Client: The target is the ArnR1-like winged helix-turn-helix domain-containing protein from Methanomicrobia: MAAKNERKLEVLKFVDQEGEVTSDQLVDTFGMEVHNARMQLQRYWQAGLLYRRMINRKMKQRAYKISEKGLDRISWLEENNQTFSARMRRIVKRMGKRMIT

The starting nanobody, numbered sequentially, is: EVQLVESGGGLVQPGGSLRLSCAASGGTSSSDTTGWFRQAPGKEREFVAAIKWGSGSTAYADSVKGRFTISADNSKNTAYLQMNSLKPEDTAVYYCAKIYSASRVDWGQGTLVTVSS

Computed backbone of the complex, before any changes:
């Protein structure tokens, strides 16, 4: 399993929120290059996190929808983020008392 | 010795987008935390976002949540901050940081972001 930690949670949540997305919507929302957006959705589909369907055969355009495994992955990632966020809030609170440059 | 080099700052109109980059020289470890802070003129430096390299876990300040996205590319030892829906109050010098603890932070040189019509 490659160490691909680039905004996975945000992308999966976006797919879940929208119901169904194309790579162009990732480009617009996350500022990704088109190639990277396509590759991310393909990797998540290959991992079973998304379902996909062809929506335009001439343009070879696909739409992606969250799977049950994808929903489970979102829950796991959210738990890890909440733990990390709590740690960061504590660190920043201690820093913020005397953060003078 | 770790060096952090920010890039991607500039002038943008309200509602626009920018992507900041932070390249870290030397190795990164799965326990490393990279973050972004910002400082507007006359204000204290404030936290914006952070990412933990190994897990990809993220944290955001409330003021940027939903508009900014932090990410990392392990192959390039580079963290990114995608800033969407920019507002004039986002104007600041943005600093990349390697955060070890509340008392130990390695800072980059900063990159200026100006959001103005």
């Amino acid at each position: 399993m490659a160490a691909k930690n680039e905004r996975k949670l945000e992308v999966l949540k976006f797919v879940d929120q929208e119901g169904e997305v194309t790579s162009d919507q990732l480009v617009d929302t996350f500022g990704m290059e088109v190639h990277n957006a396509r590759m991310q959705l393909q990797r998540y589909w290959q991992a079973g996190l998304l379902y996909r369907r062809m929506i335009n055969r001439k343009m070879k355009q696909r739409a992606y929808k969250i799977s049950e495994k994808g929903l489970d992955r979102i829950s796991w990632l959210e738990e890890n983020n909440q733990t990390f966020s709590a740690r960061m809030r504590r660190i920043v609170k201690r820093m913020g008392k005397r953060m003078i440059t | 010795e770790v060096q952090l080099v920010e890039s991607g700052g500039g002038l943008v109109q309200p509602g626009g987008s920018l992507r900041l980059s932070c390249a870290a020289s030397g190795g990164t470890s799965s326990s490393d935390t990279t973050g972004w802070f910002r400082q507007a003129p006359g204000k204290e430096r404030e936290f914006v976002a952070a990412i933990k390299w190994g897990s990809g876990s993220t944290a955001y300040a409330d003021s940027v949540k939903g508009r900014f996205t932090i990410s990392a590319d392990n192959s390039k030892n580079t963290a990114y901050l995608q800033m969407n829906s920019l507002k004039p109050e986002d104007t600041a010098v943005y600093y990349c940081a390697k955060i070890y603890s509340a008392s130990r932070v390695d800072w980059g040189q900063g990159t200026l972001v100006t959001v103005s019509s």

Consultant: All structures and binding outcomes here are computed predictions, not measurements.

Client: What does p.Ala50Lys/p.Ala59Phe do in CDR2?

Consultant: Both alanines rest against target Phe84 and Met88, and Ala59 also meets Ser85. The design is predicted to bind worse than the start. No reliable pose emerges, though a long, charged lysine may suit that hydrophobic patch poorly.

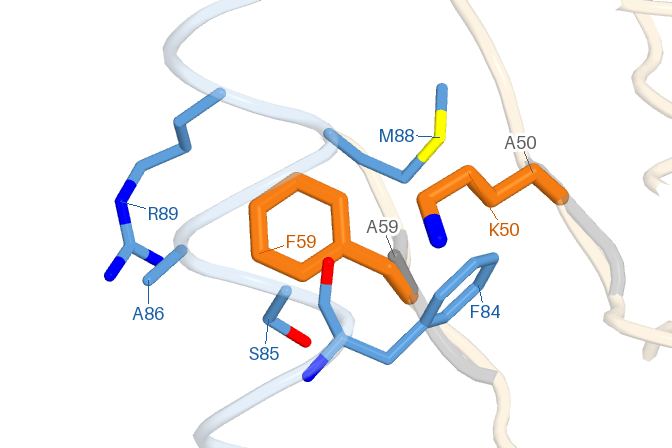
Changes p.Ala50Lys/p.Ala59Phe laid onto the parent's pose near target Phe84 and Met88, with old side chains gray, new ones orange and target residues blue. Only one of the repeated predictions is pictured each time, with dashes for its possible hydrogen bonds; some don't hold up in repeat predictions, and the text doesn't count them.

Client: And p.Thr33Tyr/p.Ser101Pro?

Consultant: Thr33 in CDR1 lies against target Phe84, while Ser101 in CDR3 grazes Ile91. Predicted affinity falls. The placement is uncertain, so tyrosine's bulk and proline's backbone constraint are only possible causes.

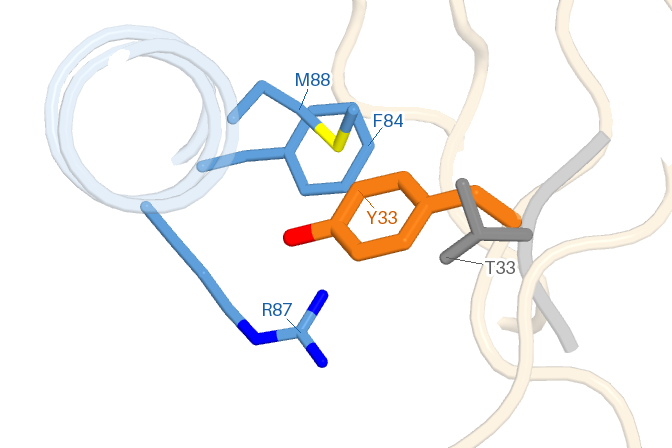
Change p.Thr33Tyr laid onto the parent's pose beside target Phe84, Arg87 and Met88.

Client: What about p.Ile51Leu/p.Thr58Trp/p.Ala59Tyr?

Consultant: In CDR2, Ile51 brushes target Phe84, Thr58 hydrogen-bonds to Asn81, and Ala59 contacts Phe84, Ser85 and Met88. This design scores above the start and becomes the parent.

The pose shifts. Trp58 keeps a backbone hydrogen bond to target Asn81 and covers Asn5, Glu6 and Leu9, while Tyr59 extends to Arg89. Binder Thr33, Ser55 and Ser57 gain hydrogen bonds to target Arg87, Asn5 and Asn80, respectively. Binder Arg19 also leaves the like-charged target Arg7. The rings plausibly help by burying more surface, but no change is isolated.

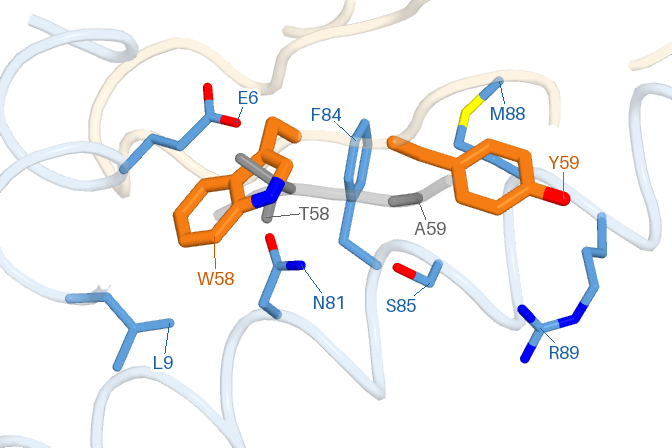
Changes p.Thr58Trp/p.Ala59Tyr with target Glu6, Leu9, Asn81, Phe84 and Arg89.

Client: How does p.Thr33Asp/p.Leu51Ile fare?

Consultant: Thr33 now touches target Phe84 and Met88 and hydrogen-bonds to Arg87, while Leu51 skims Phe84. The pair is predicted to bind worse. Asp33 forms a salt bridge with target Arg87 and Ile51 meets Ala2, but partly burying a charge beside hydrophobic residues may cost more than the bridge returns.

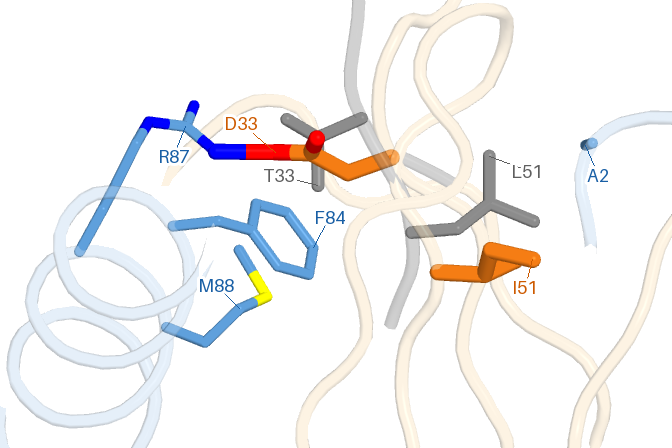
Changes p.Thr33Asp/p.Leu51Ile with target Ala2, Phe84, Arg87 and Met88.

Client: And p.Leu51Tyr/p.Lys52Ser?

Consultant: Leu51 has only that light contact with target Phe84, and Lys52 leans on the same ring. Predicted affinity rises, making this the parent. Both contacts persist, and binder Ser57 gains one with target Asn81. That explains little, though removing a positive charge from an arginine-rich target helix could help.

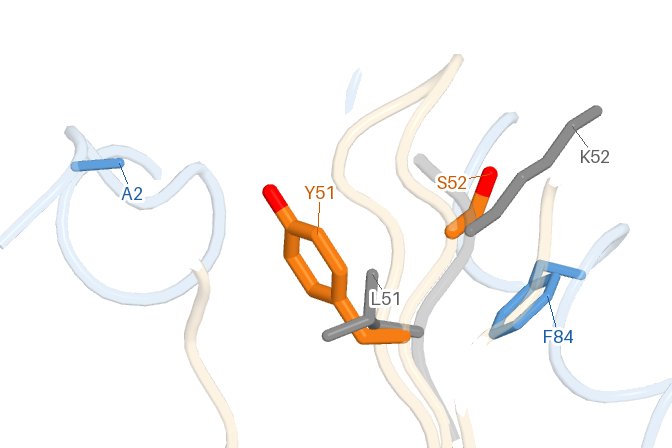
Changes p.Leu51Tyr/p.Lys52Ser with target Ala2 and Phe84.

Client: What happens with p.Tyr51Trp/p.Trp58Tyr/p.Tyr59Arg?

Consultant: Tyr51 grazes target Phe84, Trp58 spans Asn5, Glu6, Leu9 and Asn81, and Tyr59 covers Phe84, Ser85, Met88 and Arg89. The design scores far below the parent, with no dependable pose. Arg59 might repel target Arg89, and a smaller ring at 58 might cover less.

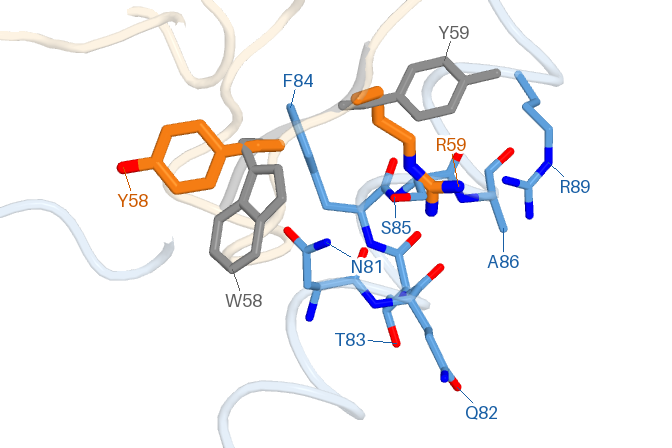
Changes p.Trp58Tyr/p.Tyr59Arg laid onto the parent's pose near target Asn81, Phe84 and Arg89.

Client: And p.Ser52Arg/p.Ser57Ile?

Consultant: Both serines touch target Phe84, and Ser57 also contacts Asn81 and hydrogen-bonds to Asn80. Binding is predicted to be much worse. The model finds no convincing pose. Arginine returns a positive charge near target Arg87, and branched isoleucine may fit the loop badly.

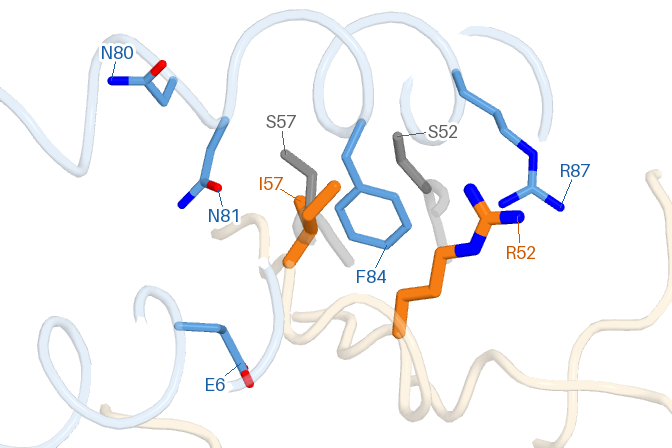
Changes p.Ser52Arg/p.Ser57Ile with target Asn80, Asn81, Phe84 and Arg87.

Client: What about p.Ser55Thr/p.Ser57His/p.Tyr59Ser?

Consultant: Ser55 and Ser57 hydrogen-bond to target Asn80, Ser55 also makes a backbone bond to Asn5, and Tyr59 lies along the Phe84 helix. Predicted affinity falls sharply, and the pose is unresolved. Losing the tyrosine's broad packing is one plausible cause.

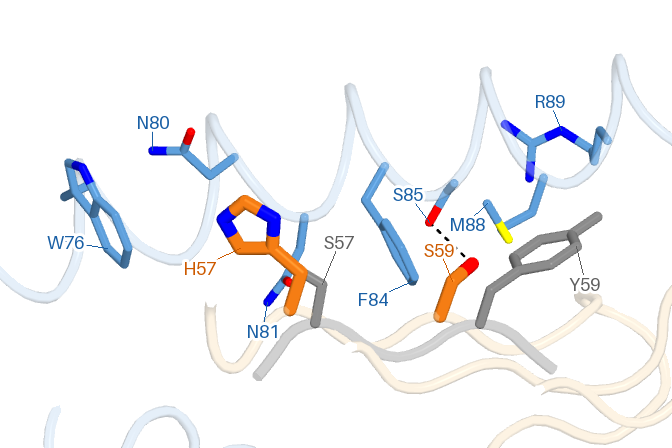
Changes p.Ser57His/p.Tyr59Ser with target Asn80, Phe84, Met88 and Arg89.

Client: How does p.Ser55Ala/p.Ala102Leu compare?

Consultant: Ser55 bonds to target Asn5 and Asn80, and Ala102 in CDR3 sits against Ile91 and Arg94. This scores far below the parent. Ala55 loses both hydrogen bonds, while Leu102 finds no new partner. Binder Thr33 loses target Arg87 and Met88, and binder Ser103 loses Arg98, perhaps because leucine nudges the surfaces apart.

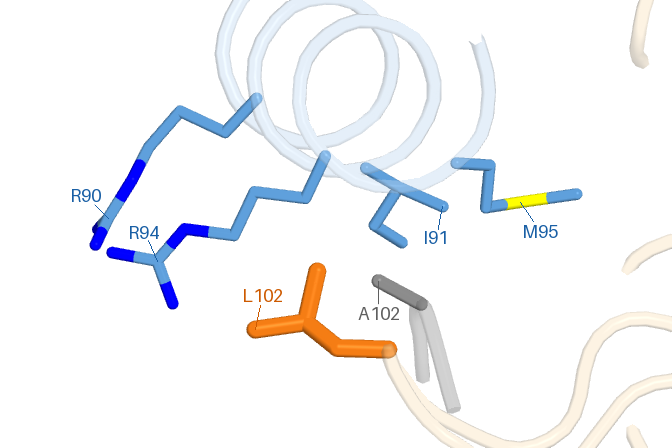
Change p.Ala102Leu with target Arg90, Ile91, Arg94 and Met95.

Client: And p.Ser55Lys/p.Ser57Met?

Consultant: Both serines hydrogen-bond to target Asn80, with Ser55 also bonding to Asn5 and Ser57 touching Asn81 and Phe84. The design is predicted to bind far better and becomes the parent.

Lys55 retains both hydrogen bonds and reaches target Trp76. Met57 gives up its hydrogen bond but nestles against target Trp76, Asn80, Asn81 and Phe84. Long, flexible side chains seem to reach an aromatic surface the serines miss, although the credit cannot be divided.

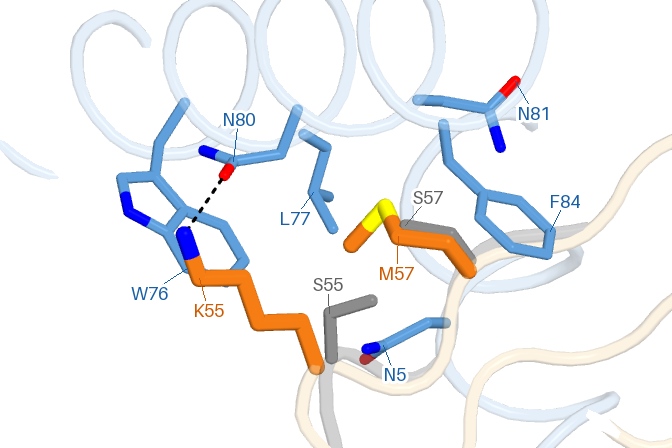
Changes p.Ser55Lys/p.Ser57Met with target Asn5, Trp76, Asn80, Asn81 and Phe84.

Client: What does p.Ala50Ile/p.Trp58Ile do?

Consultant: Ala50 sits against target Phe84 and Met88, and Trp58 bridges the N-terminal helix and Asn81. Predicted affinity falls steeply, with no trustworthy pose. Isoleucine may be too large at 50 and too small at 58.

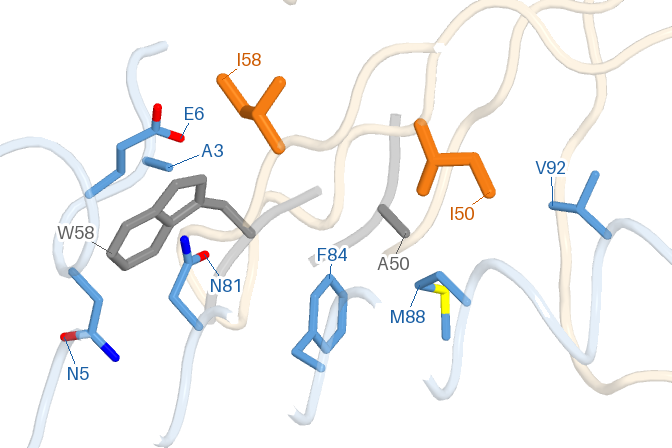
Changes p.Ala50Ile/p.Trp58Ile with target Asn5, Glu6, Asn81, Phe84 and Met88.

Client: And p.Ala50Thr/p.Ser101Gln?

Consultant: Ala50 contacts target Phe84 and Met88, and Ser101 brushes Ile91. The pair scores below the parent. Thr50 keeps only Met88, and Gln101 adds nothing. Binder Lys55 loses target Trp76 and its bond to Asn80, and binder Ser103 loses Arg98. Even modest bulk at 50 may disturb the fit.

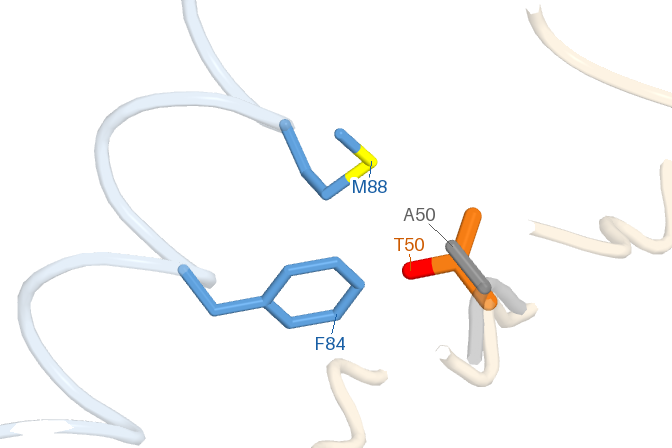
Change p.Ala50Thr with target Phe84 and Met88.

Client: What about p.Ala102Gly/p.Ser103His?

Consultant: Ala102 meets target Ile91 and Arg94, and Ser103 meets Arg98. The design is predicted to bind much worse. Gly102 holds no lasting contact, and His103 lies against target Arg94 instead. Removing the methyl group probably costs packing and loosens CDR3.

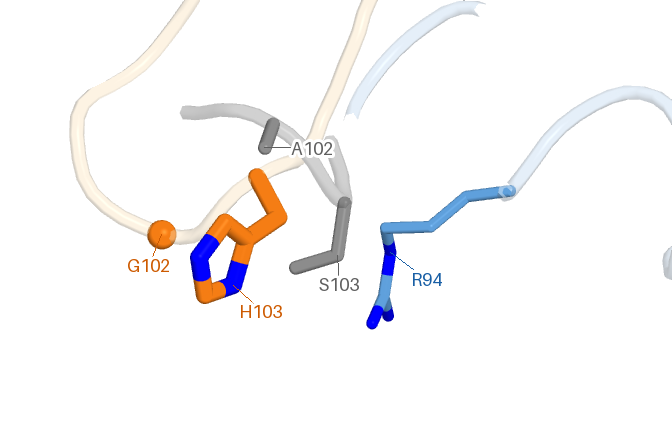
Changes p.Ala102Gly/p.Ser103His near target Arg94, with the parent laid onto the new pose.

Client: And p.Ala50Thr/p.Lys55Val/p.Trp58His?

Consultant: Ala50 touches target Phe84 and Met88, Lys55 engages Asn5, Trp76 and Asn80, and Trp58 covers Asn5, Glu6, Leu9 and Asn81. It scores far below the parent and has no settled pose. Valine lacks lysine's reach and histidine offers less surface than tryptophan, which may compound any crowding at 50.

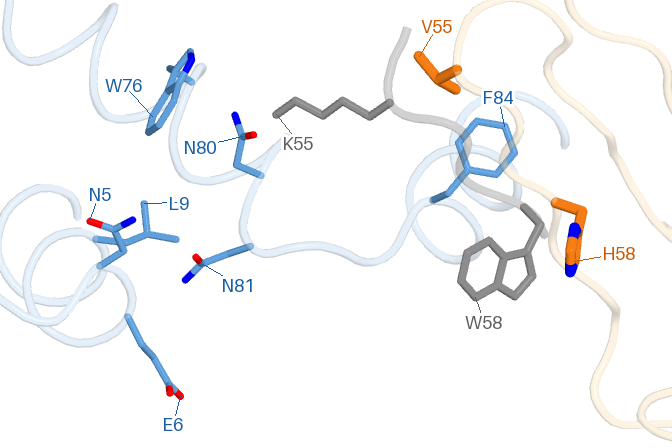
Changes p.Lys55Val/p.Trp58His with target Asn5, Glu6, Leu9, Trp76 and Asn80.

Client: How does p.Thr33Gln/p.Tyr51Arg/p.Ala102Pro fare?

Consultant: Thr33 rests on target Phe84 and Met88, Tyr51 skims Phe84, and Ala102 contacts Ile91 and Arg94. Predicted affinity falls a long way. All three CDRs change and no credible pose remains, so the cause is unclear.

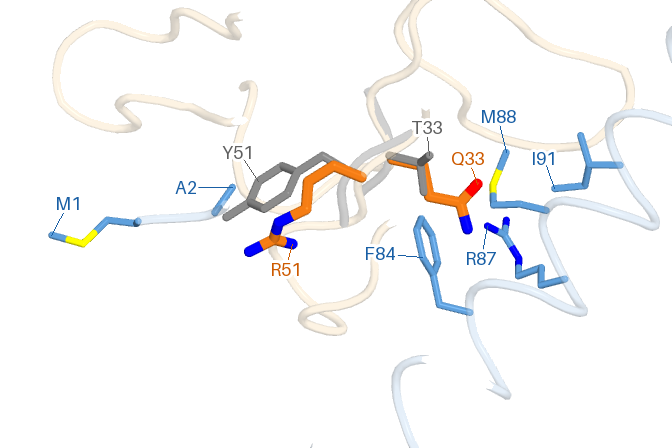
Changes p.Thr33Gln/p.Tyr51Arg laid onto the parent's pose near target Phe84, Arg87 and Met88.

Client: And p.Thr33Gln/p.Tyr100Lys?

Consultant: Thr33 has those same contacts, and Tyr100 in CDR3 lightly touches target Arg87. Binding is predicted to be far worse. Gln33 keeps target Phe84 and hydrogen-bonds to Arg87 but loses Met88. Lys100 makes no stable contact, possibly because that arginine repels it.

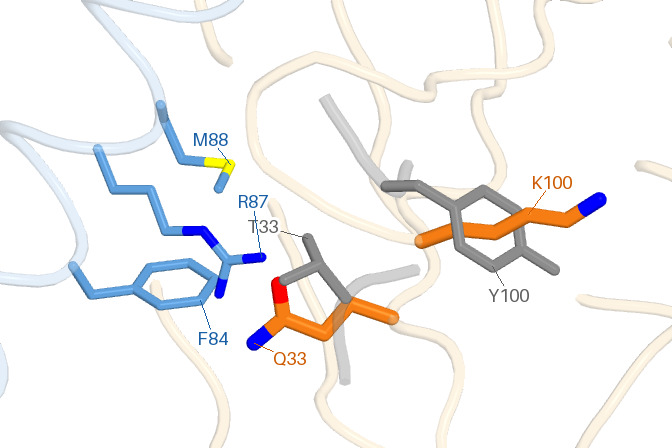
Changes p.Thr33Gln/p.Tyr100Lys with target Phe84, Arg87 and Met88.

Client: Which design is best overall?

Consultant: The one carrying p.Ile51Tyr/p.Lys52Ser/p.Ser55Lys/p.Ser57Met/p.Thr58Trp/p.Ala59Tyr, all in CDR2. It is predicted to bind far better than the start, with a confidently modelled interface.

Its sequence is: EVQLVESGGGLVQPGGSLRLSCAASGGTSSSDTTGWFRQAPGKEREFVAAYSWGKGMWYYADSVKGRFTISADNSKNTAYLQMNSLKPEDTAVYYCAKIYSASRVDWGQGTLVTVSS

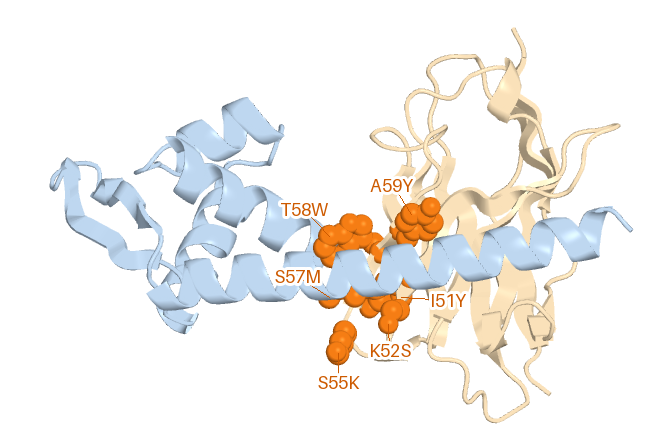
The final complex, with the target pale blue, the binder pale orange and side chains that differ from the start as orange spheres.

Client: What does this target want from a binder?

Consultant: The predictions favor broad packing along the target's helical surface from Trp76 to Arg98, centered on Phe84 and Met88, plus contact with its N-terminal helix.

On the binder, they favor long, flexible Lys55 and Met57 reaching target Trp76, a large aromatic Trp58 bridging the helices, and Tyr59 lying from target Phe84 to Arg89. Small residues are preferred at 33, 50 and 52 around target Phe84, and Ala102 and Ser103 suit Ile91, Arg94 and Arg98. Binder framework residues Phe37, Phe47 and Trp107 add hydrophobic contact with target Val92 and Met95, though none is varied.

They argue against bulk or charge at binder positions 33 and 50, shrinking 58 or 59, replacing Ala102, and adding positive charge near target Arg87 or Arg89. A new salt bridge or hydrogen bond does not guarantee a better prediction. Because every design combines changes, these preferences for single positions remain inferences.